Interviewer: The target is bacterial peptide deformylase: MILPVYTYNHPVLRQKATQISDMTDELRSFVENMFETMYNANGIGLAANQVGAGHAVTVIDIGDADEESSSDDGPLVLINPVIEAVSDEELEFEEGCLSLPDFRDIVVRPEAIQVRFFDRDMKEHVRQVEGLLARVMQHEIDHLNGIYFFERLSPIRRTLSQGRLKKIARGDVTTEYPLYSGE

The starting minibinder is: RRRRRRERRRRKLIRRIFEAIEELKETKNGKERRIIRARLLRVVRRLRRVDGNDDDDFLDLIF

A model of the two together, with the target as the first chain:
């Protein structure tokens, strides 16, 4: 099922996600809907609060976006993810977000991270990741902490972004994927 | 040189289309098939953007 995407400035996007202790059949079905929603929207990641849920879960698939990645990095489910360490090296990268339609800007983040998470079978993993995958994980984990990527812009870029953000907040957006239209 | 990078990306996308089609042939579960189809359609949309006049659009990743 394709779920409606929540946009800035809906409060659900500011909520800190609740840890998952047990992978119920309902949560498994929700994860499946998250993947379908992400693919339909042409996204490479999606956090649960972007589709209206407070679960500490994100889905990621960069398989057709990364020219240099191994095809063995298939779709990922990250449950209760925590960044444990970051590299000193940082990179600039242009980011966009399904919850901020038509809003793109340059964000500085660590190039590599060490991340701890559980997979959909609730098995624990600790991985060192770098490049695009590390970038996407950091973006999605921010969502689970109620953080928008525009909060990481330089002071000048953040000031210049206010007009675009106001348009989104008042619903002055058009997308090819369903948006939440409620209150 | 941009042409070579564009052609490499195009070739990767075509490969992923064939992989998704093969996966659909081997998958019976209706929910799994729906997700594979959605992934396939994303790859097809990316390929169309690579073939279009605006090459930079396929680089506009949505996180």

Designer: Every structure and binding outcome here is computationally predicted rather than measured.

Interviewer: Binder Arg39, in helix 2, rests against target Tyr39. Does R39P strengthen binding?

Designer: No, predicted binding gets far weaker, and no reliable bound arrangement emerges. Proline lacks a backbone hydrogen-bond donor, so it probably disrupts the helix as well as removing arginine's contact.

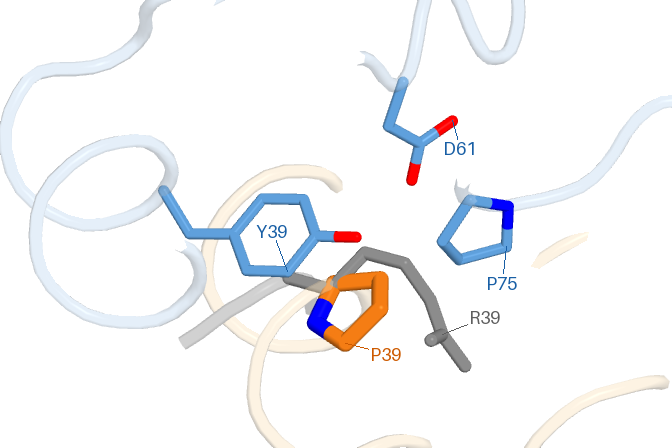
R39P near target Tyr39, Asp61 and Pro75, with the old side chain gray, the new one orange and target residues blue. Dashes in these pictures mark polar contacts in a single prediction; some don't hold up in repeat predictions, and the text doesn't count them.

Interviewer: Binder Val43, also in helix 2, touches target Asp64. Does V43L reduce the binder's hold?

Designer: Yes, the predicted hold is reduced. Leucine only grazes Asp64, which loses its salt bridge with binder Arg42 and its packing with binder Arg46. Helix 1 gains contacts, but the longer side chain seems to unsettle the local fit.

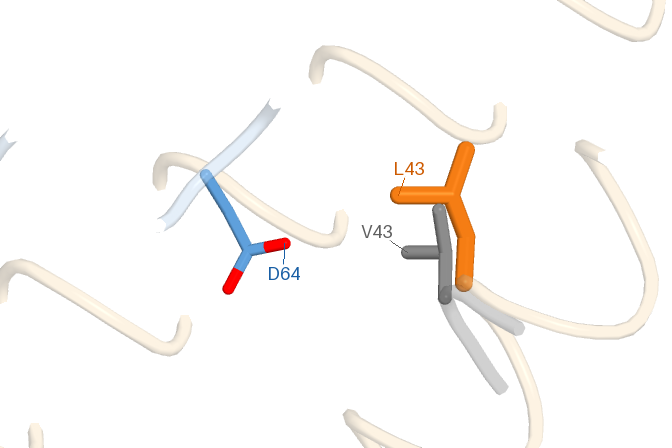
V43L beside target Asp64.

Interviewer: Binder Ile62, in the terminal loop, touches target Cys97 and Leu98 and shares a backbone hydrogen bond with target Ile44. How does I62Y alter the interaction?

Designer: The modelled interaction is essentially unaltered, so the starting design remains the reference. Tyrosine gives up Cys97 but keeps Leu98 and the backbone bond, which may matter more than the side chain's identity.

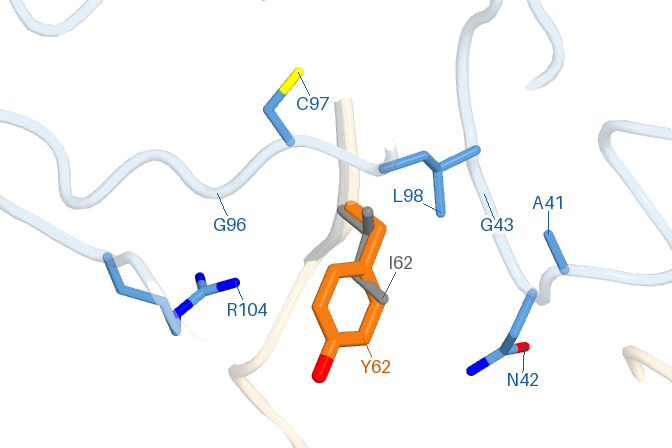
I62Y with target Cys97, Leu98 and nearby residues.

Interviewer: Binder Arg46, in helix 2, lies against target Asp64 and forms a salt bridge with it. What consequence does R46T have?

Designer: Predicted binding becomes stronger, and this variant becomes the reference. Threonine still touches Asp64, with a hydrogen bond replacing the salt bridge. A compact polar residue may fit more comfortably, given that binder Arg42 already pairs with that charge.

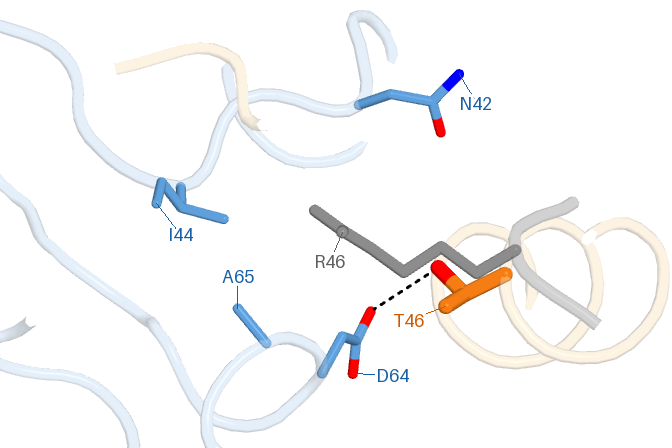
R46T with target Asn42, Ile44, Asp64 and Ala65.

Interviewer: The binder's last residue, Phe63, nestles among target Ile44, Phe93, Glu95, Arg135, Val136 and His139, its backbone bonded to target Gly96. Does F63M strengthen binding?

Designer: No, predicted binding stays about the same, and phenylalanine is retained. Methionine loses Phe93 and Arg135 but adds a backbone hydrogen bond with target Leu98. A flexible hydrophobic chain apparently can stand in for the ring.

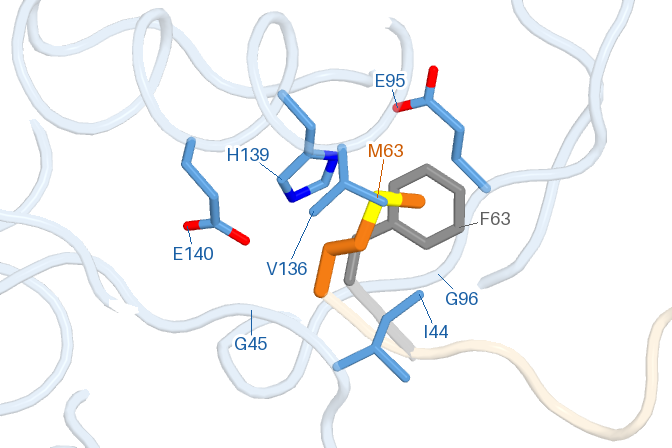
F63M with target Ile44, Glu95, Gly96, Val136 and His139.

Interviewer: Binder Arg45, in helix 2, hydrogen-bonds to target Asn42 and the backbone of target Tyr39. Does R45E loosen the hold?

Designer: Yes, the computed hold is greatly reduced. Glutamate finds no lasting contact, and the salt bridge from binder Arg42 to target Asp61 disappears. The likely trouble is that glutamate cannot donate arginine's hydrogen bonds and brings negative charge to an acidic surface.

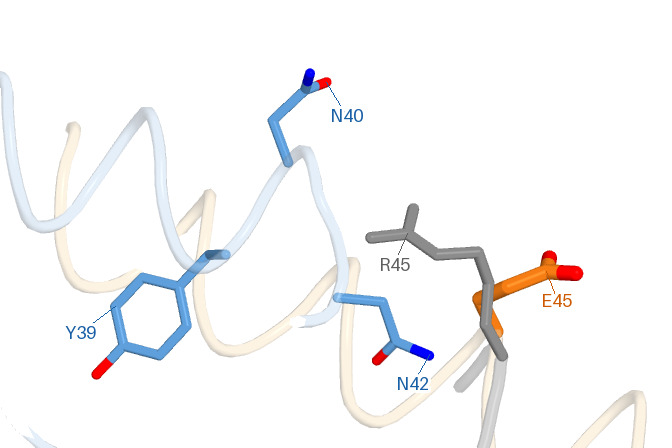
R45E with target Tyr39, Asn40 and Asn42.

Interviewer: Binder Arg34, in helix 2, sits against target Glu36 in a salt bridge. How does R34W alter the interaction?

Designer: The predicted interaction is sharply diminished. The binder shifts, with tryptophan meeting target Tyr39, Asn42, Asp61 and Gly63 and bonding to the backbone of target Gly43. These new contacts probably cannot make up for losing the charge pair and the original alignment.

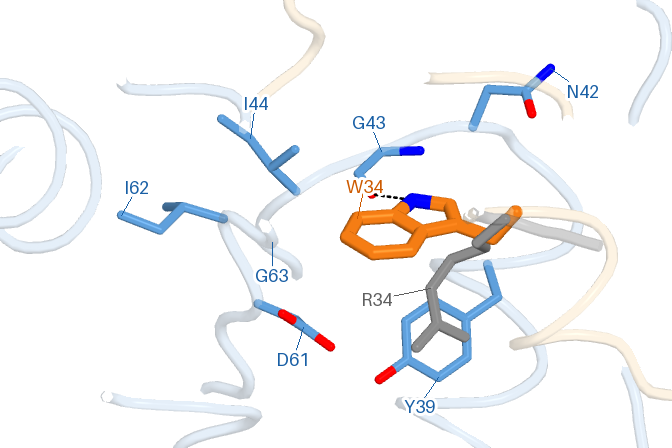
R34W with target Tyr39, Asn42, Gly43, Asp61 and Gly63, the old binder overlaid on the new pose.

Interviewer: What consequence does R34Y have, replacing that same partner of target Glu36?

Designer: Binding is predicted to become much weaker, although tyrosine touches Glu36 and hydrogen-bonds to it. With both aromatic replacements faring badly, arginine's positive charge looks important here.

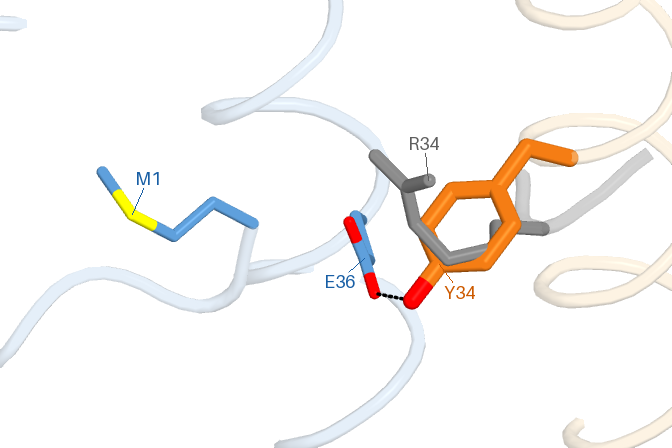
R34Y with target Met1 and Glu36.

Interviewer: Binder Lys31, in helix 2, has a salt bridge with target Glu32 and a hydrogen bond to target Ser29. Does K31Y strengthen binding?

Designer: No, modelled binding gets far weaker. Tyrosine still leans on Glu32, but both polar links vanish, and binder Ile35 loses target Tyr39. This acidic target helix again seems to favor a positive partner.

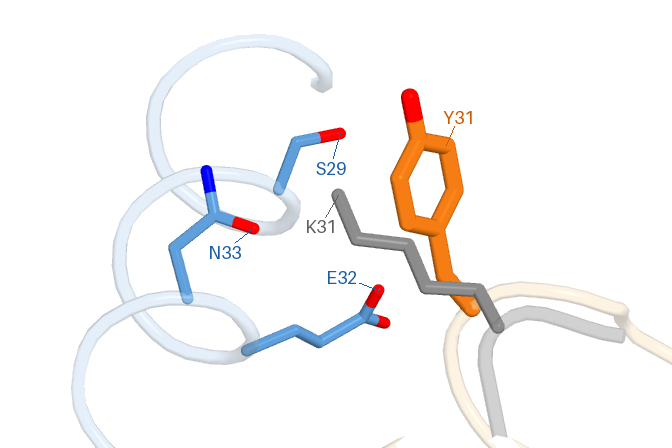
K31Y with target Ser29, Glu32 and Asn33.

Interviewer: Binder Ala38, in helix 2, is tucked against target Glu36 and Tyr39. Does A38F reduce the hold?

Designer: Yes, the predicted hold falls steeply, and the binder can no longer be placed with confidence. There is probably no room for a phenyl ring where the two helices approach so closely.

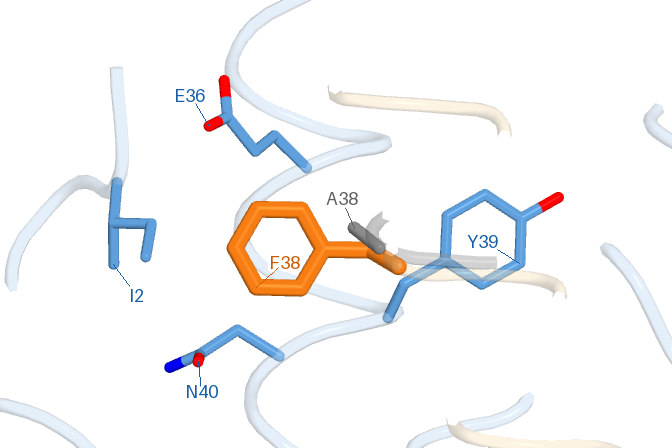
A38F with target Ile2, Glu36, Tyr39 and Asn40.

Interviewer: Binder Arg16, in helix 1, touches target Gly63 and forms salt bridges with target Asp64 and Asp72. How does R16L alter the interaction?

Designer: It leaves the computed interaction about the same, so arginine stays. Leucine rests on Asp64, while binder Lys12 gains a hydrogen bond to the Gly63 backbone. These salt bridges appear replaceable, perhaps because neighboring contacts compensate.

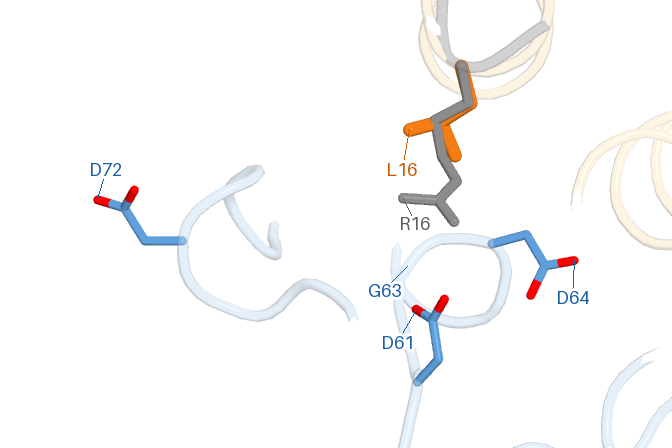
R16L with target Asp61, Gly63, Asp64 and Asp72.

Interviewer: Back at binder Val43, which touches target Asp64, what consequence does V43H have?

Designer: Predicted binding becomes weaker. Histidine makes no persistent contact, and Asp64 loses its salt bridge with binder Arg42 and its contacts with binder Thr46. As with leucine, extra bulk seems to disturb this cluster.

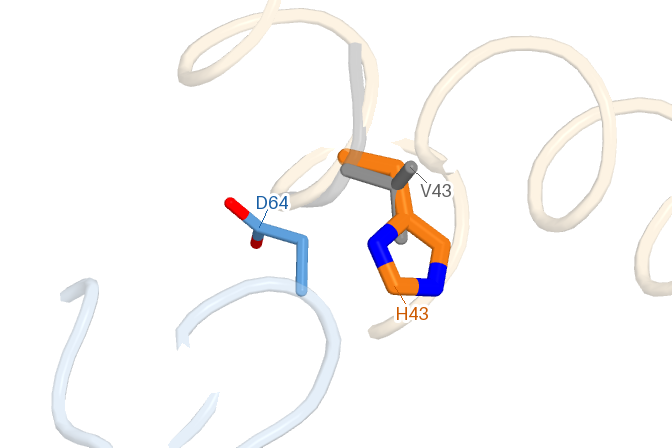
V43H beside target Asp64.

Interviewer: Binder Arg9, in helix 1, lies against target Glu67 and pairs with its charge. Does R9Y strengthen binding?

Designer: Yes, it strengthens predicted binding, and it joins R46T in the reference. Tyrosine lies along the target loop from Asp64 to Glu67, hydrogen-bonding to the backbones of Asp64 and Ala65. Binder Arg8 picks up a salt bridge with Glu67, although binder Thr46 loses Asp64. Broader coverage of the loop, with its charge still paired, plausibly explains the gain.

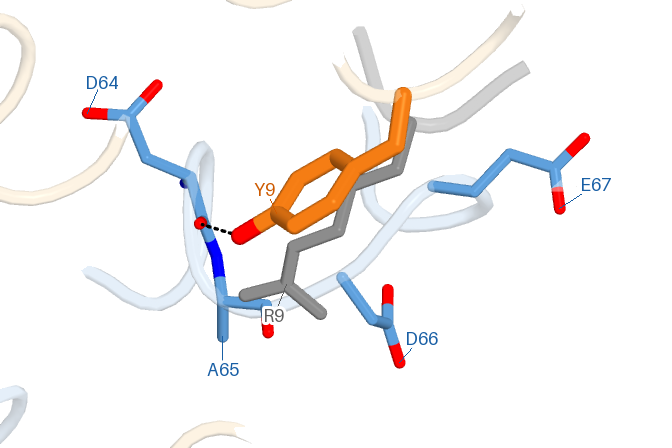
R9Y with target Asp64, Ala65, Asp66 and Glu67.

Interviewer: Binder Arg5, in helix 1, also has a salt bridge with target Glu67. Does R5S weaken the hold?

Designer: No, the expected hold is largely unaffected, and the mutation is not kept. Serine hydrogen-bonds to Glu67 instead. With binder Arg8 nearby, a second positive partner may be unnecessary.

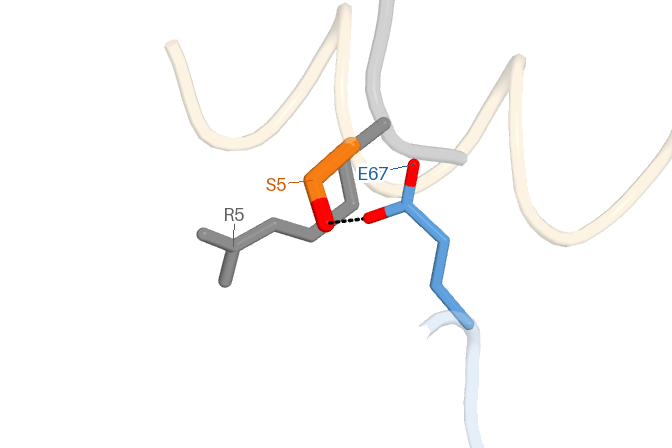
R5S beside target Glu67.

Interviewer: In this reference, binder Phe63 contacts target Phe93, Glu95, Arg135, Val136 and His139, with its backbone bond to Gly96. How does F63M alter the interaction now?

Designer: The predicted interaction is again much the same, so phenylalanine stays. Methionine preserves all those contacts and adds target Ile44, supporting the idea that this pocket accepts either hydrophobic shape.

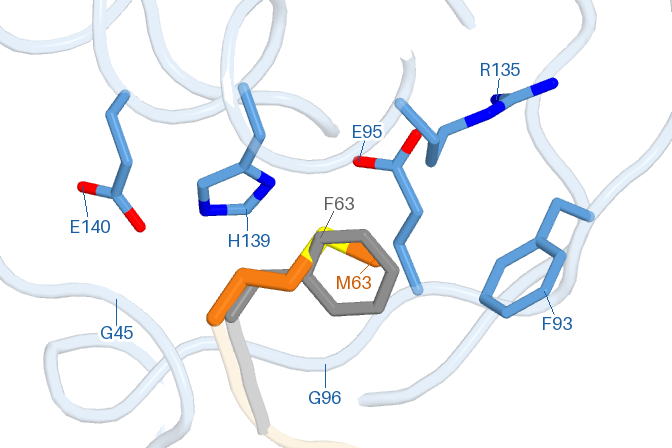
F63M with target Phe93, Glu95, Gly96, Arg135 and His139.

Interviewer: Binder Val43 still rests against target Asp64. What consequence does V43F have?

Designer: Modelled binding becomes weaker. Phenylalanine keeps touching Asp64, but binder Arg42 and Arg8 lose their salt bridges with target Asp61 and Glu67, respectively. Each larger replacement costs Arg42 a salt bridge, suggesting that valine leaves its neighbor room to sit well.

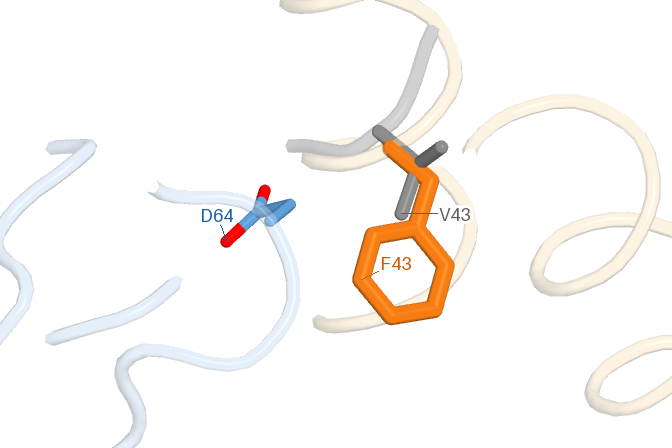
V43F beside target Asp64.

Interviewer: Which design comes out best overall?

Designer: The variant carrying R9Y+R46T, predicted to bind far better than the start, with a confidently modelled interface. Its sequence is: RRRRRRERYRRKLIRRIFEAIEELKETKNGKERRIIRARLLRVVRTLRRVDGNDDDDFLDLIF

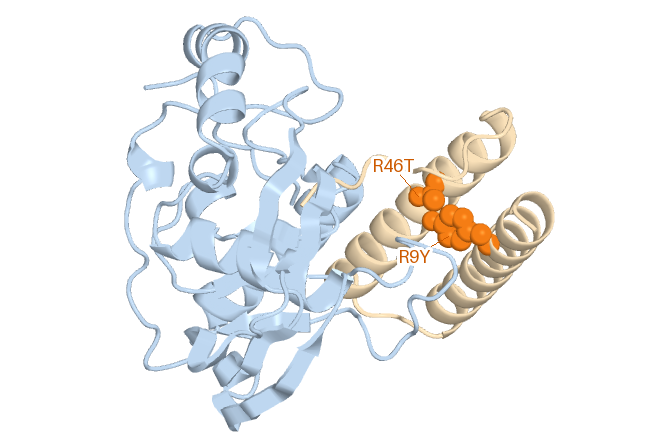
The final complex, with the target pale blue, the binder pale orange and the R9Y+R46T side chains as orange spheres.

Interviewer: What does this target want from a binder?

Designer: The predictions favor positive side chains along binder helix 2: Lys31 facing target Glu32, Arg34 pairing with target Glu36, and Arg45 donating hydrogen bonds to target Tyr39 and Asn42. Binder Arg42 bridges target Asp61 and Asp64, though no variant tests it directly. Among these, compact residues are preferred at binder Ala38, Val43 and Thr46.

On binder helix 1, they favor tyrosine at position 9 to cover the target's acidic loop, while positions 5 and 16 can spare their charges. The binder's tail contributes backbone hydrogen bonds and hydrophobic packing, accepting isoleucine or tyrosine at 62 and phenylalanine or methionine at 63.

The binder changes they argue against are proline within helix 2, added bulk at 38 or 43, aromatic replacements at 31 or 34, and negative charge at 45.